# Mutating a minibinder against adenosylcobinamide kinase

The target is bacterial adenosylcobinamide kinase.

Target sequence: MDSKLILVTGGARSGKSSFSERLILESCRRPAYVATCPVLDAETAERIRLHRARREAGNWITVEEETDLAAAFDRAEAARADGVLVDCLTLWINNLLYRNPEFSEQGMRETLAELLPRMRCFPGPAVLVLNEVGLGLVPETPLGRRFRDLSGRCGQLVAAEADELYFVVCGIPQRIK

Starting binder sequence: SDEVERLEARTLEIAAGAAEDPEEALRKLLAIDDRLEELYGEADEGDKKRFRKIKKAIELAFFFIIITIVMIDSQ

A model of the two together, with the target as the first chain:
């Protein structure tokens, strides 16, 4: 079982989630889907429920985890998953910032310094999805700047450790690394 | 005062319509946050309390809008 860290990026509605699912399903028989979307109200709860049901009909192991991705990988390994898809890092960053509005770039560095070694030791491929929401959509306000900076730093640090990097545009994946 | 009251009303209006165009709503709410920062230094205590209320509403709306945008992207 070959460990492999893959980062998939792209803009809103680029097809990056579909590509990431296909990428995992091409090599894995028991993939784990790490869902980072929090339940904030009844409408989002229903969307999450529908997405989960669709995935579980397709043989995914669902791991719901808003913040502790290392624990999510532990649970995936304990369930004997042969691959992991994290969908997505963007919401993970949003969750960290929501829980601690003072979360900083140094905090991101420290978090990833612990997390990346864990993900690289997983016995199978790990695909991480990062949404390019911050490209032109986040105004120059203190909160918007912090979210944009954390997302950019996260992307840089993950890409530096990743074995593969894809950018998905208009449904077409481009391999960058 | 008058501008602060208009910003509060506008914040509520934008948040109420966010589901229809969350990216536009986000841009508008963050622009209001910018304007509040400009006004804060000159504000009296009544306006400062209203500013804090508006900023909290914007922060909560920000996190919800990001979730909505990402959820639409995931289909």
């Amino acid at each position: 079982m070959d460990s492999k860290l893959i980062l998939v990026t792209g803009g809103a509605r680029s097809g990056k989630s579909s590509f990431s699912e296909r990428l995992i399903l091409e090599s894995c028989r028991r993939p784990a889907y790490v869902a980072t979307c929090p339940v904030l109200d009844a409408e989002t709860a229903e969307r999450i429920r529908l997405h989960r049901a669709r995935r579980e009909a397709g043989n995914w192991i669902t791991v719901e985890e808003e913040t502790d991705l290392a624990a999510a990988f532990d649970r995936a390994e304990a369930a004997r998953a042969d691959g992991v898809l994290v969908d997505c890092l963007t919401l993970w960053i949003n969750n960290l910032l929501y829980r601690n509005p003072e979360f900083s770039e140094q905090g991101m560095r420290e978090t990833l310094a612990e997390l990346l070694p864990r993900m690289r030791c997983f016995p199978g491929p790990a695909v991480l999805v990062l949404n390019e929401v911050g490209l032109g959509l986040v105004p120059e306000t203190p909160l918007g700047r912090r979210f944009r900076d954390l997302s950019g730093r996260c992307g840089q640090l993950v890409a530096a450790e990743a074995d593969e990097l894809y950018f998905v545009v208009c449904g077409i994946p481009q391999r960058i690394k | 005062s008058d501008e602060v009251e208009r910003l509060e009303a506008r914040t509520l209006e934008i948040a109420a319509g966010a589901a229809e165009d969350p990216e536009e709503a986000l841009r508008k709410l963050l622009a209001i946050d910018d304007r509040l920062e400009e006004l804060y230094g000159e504000a009296d205590e009544g306006d400062k309390k209203r500013f804090r209320k508006i900023k909290k509403a914007i922060e909560l709306a920000f996190f919800f809008i990001i979730i909505t945008i990402v959820m639409i992207d995931s289909q």

All structures and binding effects described here are computed predictions, not experimental measurements.

## The end of helix 3 and the side of helix 2

Round 1 mutates the starting binder, our first reference, changing isoleucine 66 to tryptophan, isoleucine 72 to glutamine, aspartate 73 to tryptophan and glutamine 75 to threonine. The set is predicted to make a poorer binder. In the reference, Ile66 rests against target Asn94 and Phe147, while Asp73 forms a salt bridge with target Lys16 and hydrogen bonds to Asn131 and the Arg13 backbone. The mutant cannot be placed reliably on the target. The bulky tryptophans may not fit, but no single mutation can be blamed.

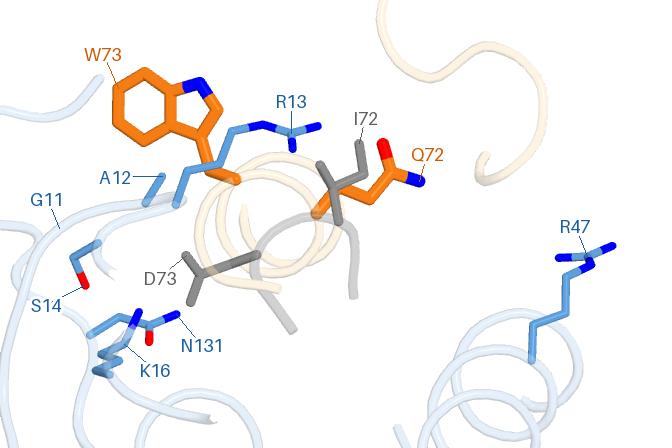
Aspartate 73 to tryptophan and isoleucine 72 to glutamine, with old side chains in gray, new ones in orange, and target residues including Arg13, Lys16 and Asn131 in blue. Here and below, any dashes link polar atoms that lie close in one sampled model; the text follows the consensus of the predictions, so the two can differ.

Round 2 changes leucine 30 to tyrosine, aspartate 33 to proline, isoleucine 69 to valine and serine 74 to methionine. The predicted outcome is no real change in binding. Binder position 30 trades target Pro139 for Glu140, while Pro33, Val69 and Met74 settle against target Thr141, Val133 and Asp87, respectively. Extra contact need not mean a better design, and the reference stays.

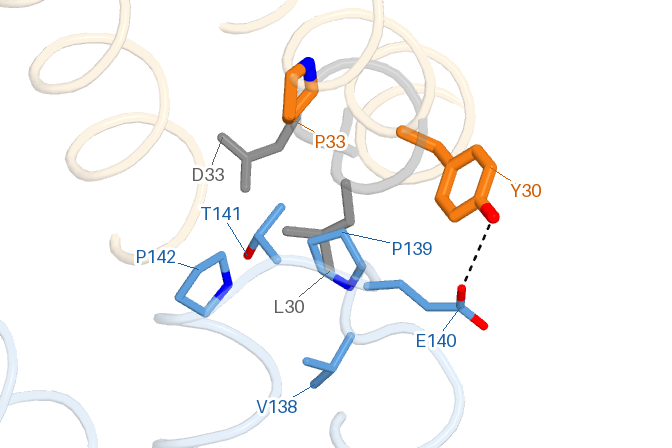
Leucine 30 to tyrosine and aspartate 33 to proline, beside the target stretch from Val138 to Pro142.

## Facing target Asn95 and Val138

Round 3 changes phenylalanine 63 to histidine, and predicted binding is greatly improved relative to the reference. Both rings lie against target Asn94 and Tyr98, and a backbone hydrogen bond to Asn94 persists. Histidine gives up target Leu97 but reaches Leu40 and adds a hydrogen bond to Asn95. This partly polar patch probably suits a ring that can both pack and hydrogen-bond, which phenylalanine's cannot. The His63 design becomes the reference.

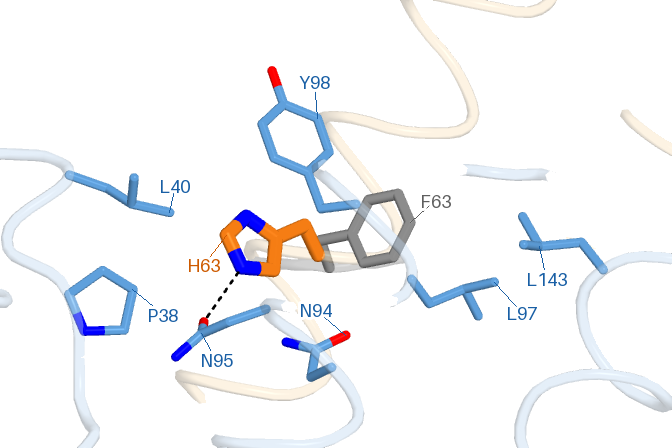
Phenylalanine 63 to histidine, among target Leu40, Asn94, Asn95 and Tyr98.

In round 4, leucine 26 to histidine is predicted to leave a far poorer binder than the reference. Binder Leu26 has no consistent target contact, yet the mutant has no dependable bound position, so the contacts do not explain the loss. Perhaps a polar ring disturbs the packing of the binder's own helices. Leu26 stays.

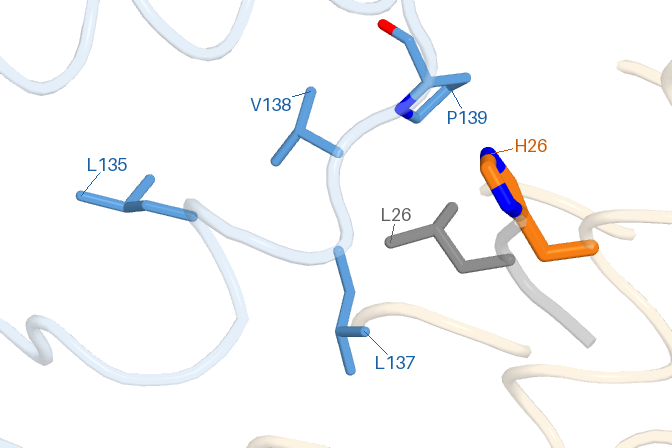
Leucine 26 to histidine, near target Leu135, Leu137, Val138 and Pro139.

## Helix 3 beside target Pro38 and Leu40

Round 5 pairs isoleucine 67 to leucine with isoleucine 72 to glutamate. The computed outcome is a loss of binding. Binder Leu67 keeps isoleucine's contacts with target Pro38, Leu40 and Leu91 and adds Cys37 and Thr44. Binder position 72 goes from packing against target Arg13 to forming a salt bridge with it. These apparent gains do not account for the loss, and the pair is dropped.

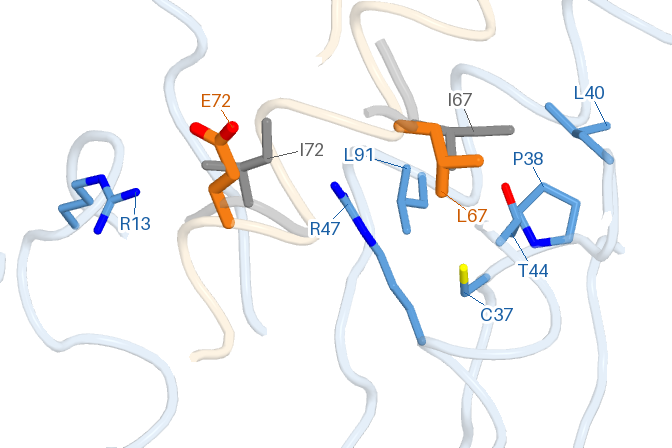
Isoleucine 67 to leucine and isoleucine 72 to glutamate, with target Arg13, Pro38, Leu40 and Leu91.

Round 6 changes leucine 60 to valine, isoleucine 67 to valine, threonine 68 to isoleucine and aspartate 73 to glutamate; predicted binding is essentially unchanged. Binder Val60 still meets target Tyr98, and Val67 holds target Pro38 and Leu40 while losing Leu91. Binder Glu73 preserves the negative charge and stays against target Ala12. The set appears tolerated, but is not carried forward.

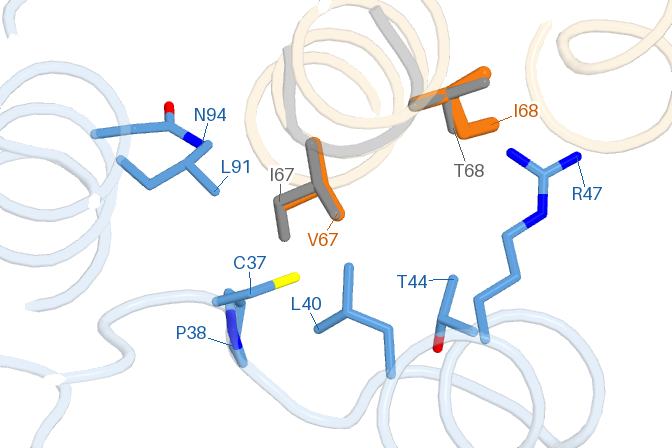
Isoleucine 67 to valine and threonine 68 to isoleucine, near target Pro38, Leu40, Arg47 and Leu91.

Round 7 combines leucine 26 to isoleucine, aspartate 33 to asparagine, isoleucine 67 to glutamate and aspartate 73 to asparagine. Against the reference, this is predicted to be a much poorer binder. No trustworthy complex emerges. Glutamate would put a charge where binder Ile67 meets the nonpolar target residues Pro38, Leu40 and Leu91. Burying an unpaired charge is costly, making this a plausible cause, though the other mutations may contribute.

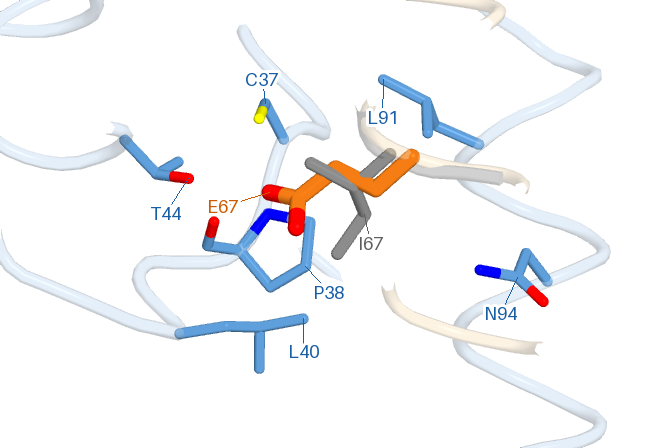
Isoleucine 67 to glutamate, facing target Pro38, Leu40 and Leu91.

Round 8 changes aspartate 33 to tyrosine, arginine 52 to lysine, glutamate 59 to tyrosine and isoleucine 67 to proline. The modelled outcome is a large loss of binding, again without a reliable placement. Proline lacks the backbone amide hydrogen that a helix uses, so it may distort helix 3 where Ile67 meets the target. This round does not isolate that effect.

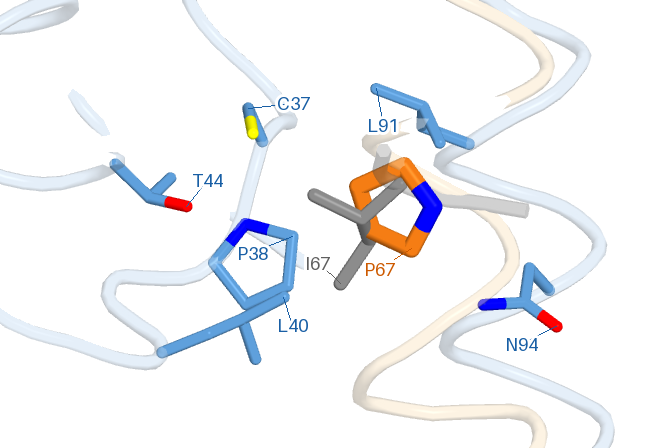
Isoleucine 67 to proline, with target Pro38, Leu40, Leu91 and Asn94.

Round 9 tests isoleucine 67 to leucine alone, and predicted binding is greatly weakened relative to the reference. Leucine again adds target Cys37 and Thr44, but binder His63 loses its hydrogen bond to target Asn95 and gains one to Asn94. Isoleucine and valine branch next to the backbone, whereas leucine branches farther out, so shape may matter here as well as hydrophobicity. Ile67 stays.

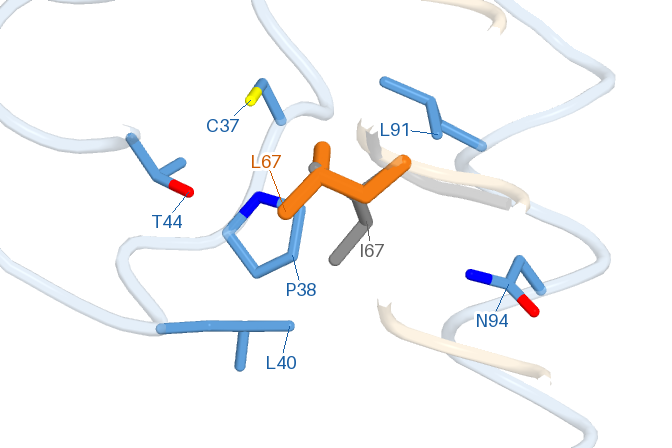
Isoleucine 67 to leucine, among target Cys37, Pro38, Leu40, Thr44 and Leu91.

In round 10, threonine 68 to alanine is predicted to leave the binder about as good as the reference. Neither side chain touches the target consistently, which fits the apparent tolerance of isoleucine here in round 6. Thr68 is retained.

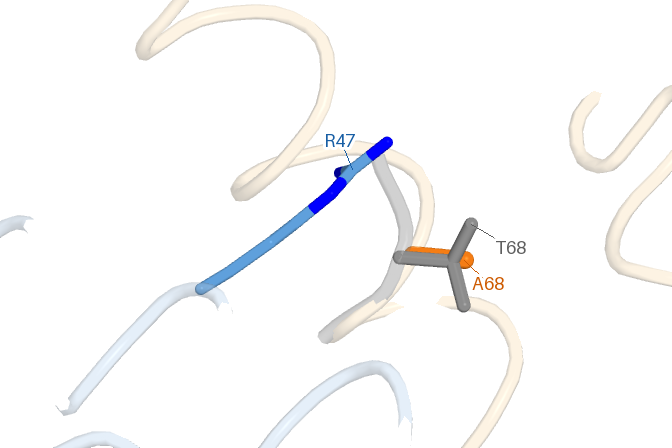
Threonine 68 to alanine, shown with target Arg47.

## The aromatic residues of helix 3 and position 72

Round 11 changes leucine 30 to glutamate, glutamate 59 to tyrosine, histidine 63 to tyrosine and methionine 71 to leucine. The expected outcome is a loss of binding. Binder Tyr63 keeps the hydrogen bond to target Asn95, so that bond alone does not ensure a good result. Binder Glu30 loses leucine's contact with target Pro139 and brings charge to a largely nonpolar stretch, one possible cause. None of these mutations is kept.

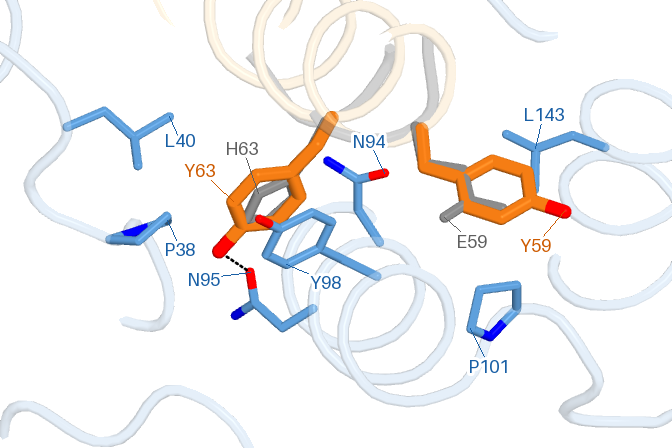
Histidine 63 to tyrosine and glutamate 59 to tyrosine, with target Asn94, Asn95, Tyr98, Pro101 and Leu143.

Round 12 brings aspartate 47 to glutamate, phenylalanine 64 to tyrosine, methionine 71 to leucine and isoleucine 72 to aspartate; predicted binding is improved relative to the reference. Binder Tyr64 stays against target Leu40 and adds a hydrogen bond to Asp41. Binder Asp72 replaces packing against target Arg13 with a backbone hydrogen bond and forms a salt bridge with target Arg47. Binder Leu71 gains a backbone hydrogen bond to that same Arg47, while binder Glu47 makes no lasting contact. Better polar pairing may explain the gain, but the credit belongs to the set, which enters the new reference.

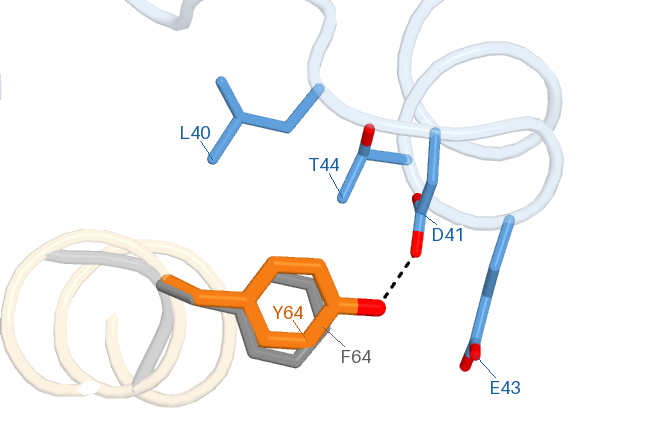
Phenylalanine 64 to tyrosine, beside target Leu40, Asp41, Glu43 and Thr44.

In round 13, arginine 27 to leucine and aspartate 72 to glutamine are predicted to leave the binder much as it was. Binder position 27 loses target Val138. Binder Gln72 keeps the backbone hydrogen bond to target Arg13 and lies against Arg47 without a salt bridge, suggesting that the charge pair is dispensable. The reference stands.

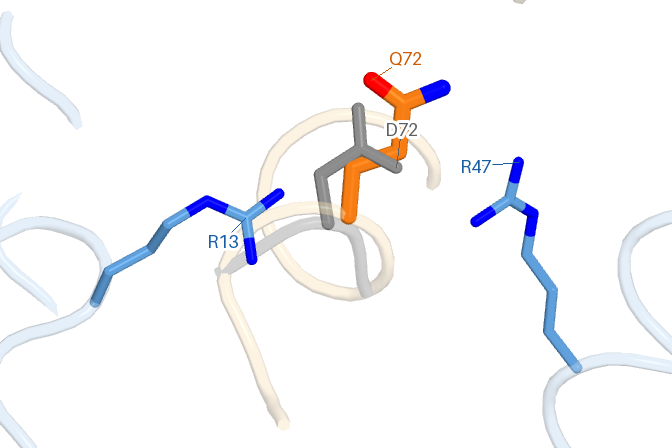
Aspartate 72 to glutamine, with target Arg13 and Arg47.

Round 14 changes phenylalanine 62 to isoleucine and aspartate 72 to proline. The predicted outcome is a large loss of binding, with no credible bound arrangement. Binder Phe62 normally covers target Leu143 and Phe147, a hydrophobic surface that the smaller isoleucine may fail to span. Proline could also disrupt the binder backbone near target Arg13. Either or both could be responsible.

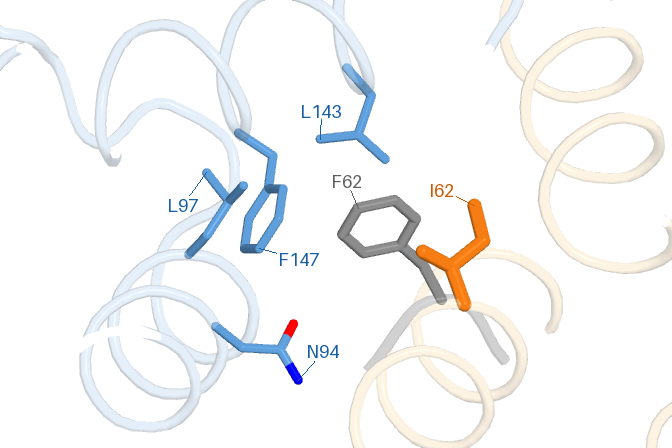
Phenylalanine 62 to isoleucine, near target Asn94, Leu97, Leu143 and Phe147.

## Helix 2 and the edges of the interface

Round 15 changes arginine 27 to valine, and computed binding is effectively unchanged relative to the reference. Both side chains touch target Val138, so arginine's length and charge seem to add little here. The mutation is not adopted.

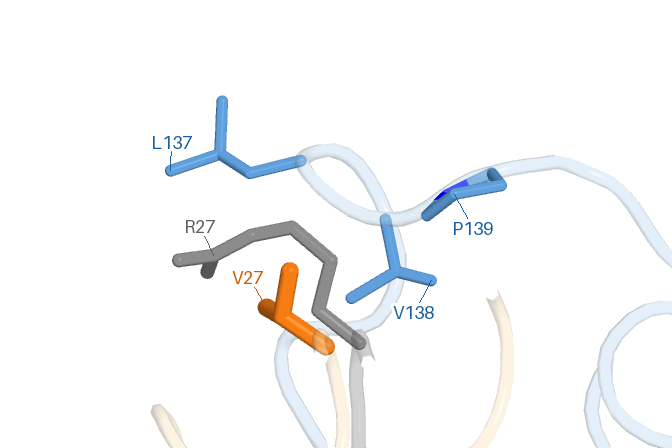
Arginine 27 to valine, alongside target Leu137, Val138 and Pro139.

In round 16, glutamate 23 to arginine and leucine 60 to lysine are predicted to make a better binder. Binder Glu23 has no stable contact in the reference, whereas Arg23 donates a hydrogen bond to the backbone of target Val133. Binder Lys60 rests on target Tyr98 as leucine does, probably through its hydrocarbon stem. Meanwhile, binder Asp73 loses its salt bridge with target Lys16. The new hydrogen bond may drive the gain, but neither mutation is tested alone. Both join the reference.

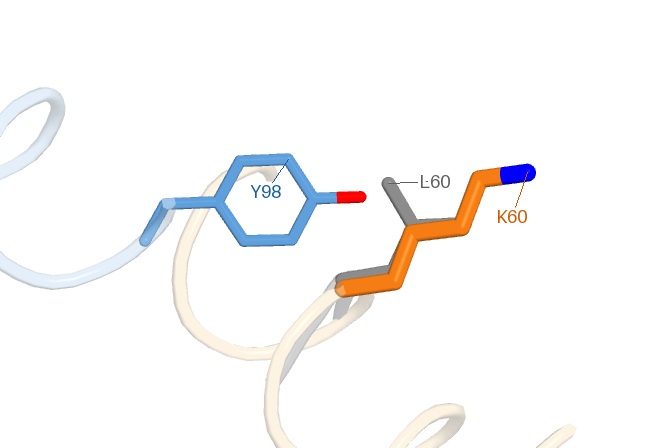
Leucine 60 to lysine, next to target Tyr98.

Round 17 changes alanine 19 to glycine, leucine 30 to alanine, alanine 31 to leucine and glutamate 59 to arginine. The modelled outcome is a loss of binding. Binder Leu30 nestles against target Val138, Pro139, Leu143 and Gly144, while Ala30 meets only target Thr141. Binder Arg23 also loses its hydrogen bond. Reduced hydrophobic packing is a reasonable explanation, although glycine might also loosen helix 1.

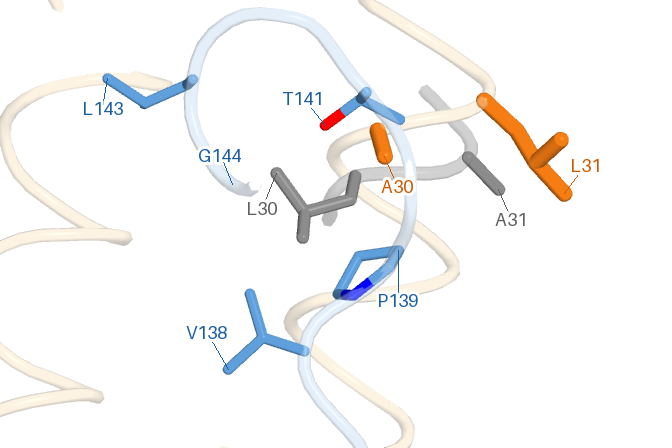
Leucine 30 to alanine and alanine 31 to leucine, with target Val138, Pro139, Thr141 and Leu143.

Round 18 changes aspartate 34 to leucine and serine 74 to asparagine; predicted binding is about level with the reference. Binder Asn74 gains a hydrogen bond to target Lys16, while position 34 goes from resting on target Thr141 to grazing it. These effects may cancel or simply be small, and neither mutation is kept.

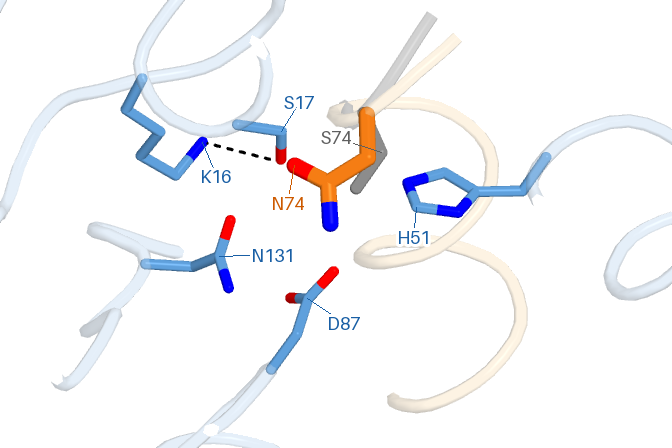
Serine 74 to asparagine, among target Lys16, Ser17, His51 and Asp87.

## The whole interface

The best design comes from round 16 and is predicted to bind far better than the start. It carries the new residues Arg23, Glu47, Lys60, His63, Tyr64, Leu71 and Asp72.

Final binder sequence: SDEVERLEARTLEIAAGAAEDPREALRKLLAIDDRLEELYGEADEGEKKRFRKIKKAIEKAFHYIIITIVLDDSQ

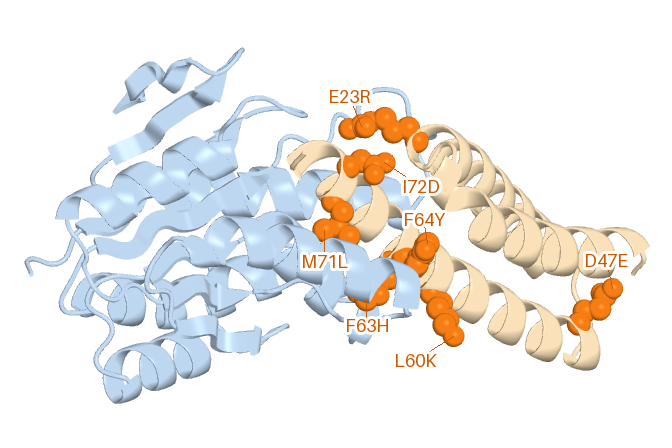
The final complex, with the target in pale blue, the binder in pale orange and side chains that differ from the start as orange spheres.

The predictions favor a binder whose helix 3 presents a hydrophobic face: Phe62 and Ile66 against target Phe147, Ile67 against target Pro38 and Leu40, Val70 against target Leu91, and Leu71 against target Cys37. Position 67 appears to need isoleucine or the similarly branched valine. The clearest single gain is histidine at position 63, a compact ring that both packs and hydrogen-bonds to target Asn95.

Around that face, the predictions favor polar partners, though the evidence comes from combined mutations. These include binder Arg23 by the target's Val133 backbone, aspartate or glutamine at position 72 by target Arg47, and an acidic residue at position 73. Binder Tyr64 covers target Leu40, but its hydrogen bond to Asp41 comes and goes and is absent from the final model. On helix 2, the predictions favor Leu26 and a large, uncharged residue at position 30. Binder positions 27, 60 and 68 accept some variety.

The clearest changes to avoid are histidine at position 26 and leucine at position 67. Combined mutations also argue against proline in helix 3, charge at position 67, tryptophan at positions 66 and 73, and removing the Phe62 ring.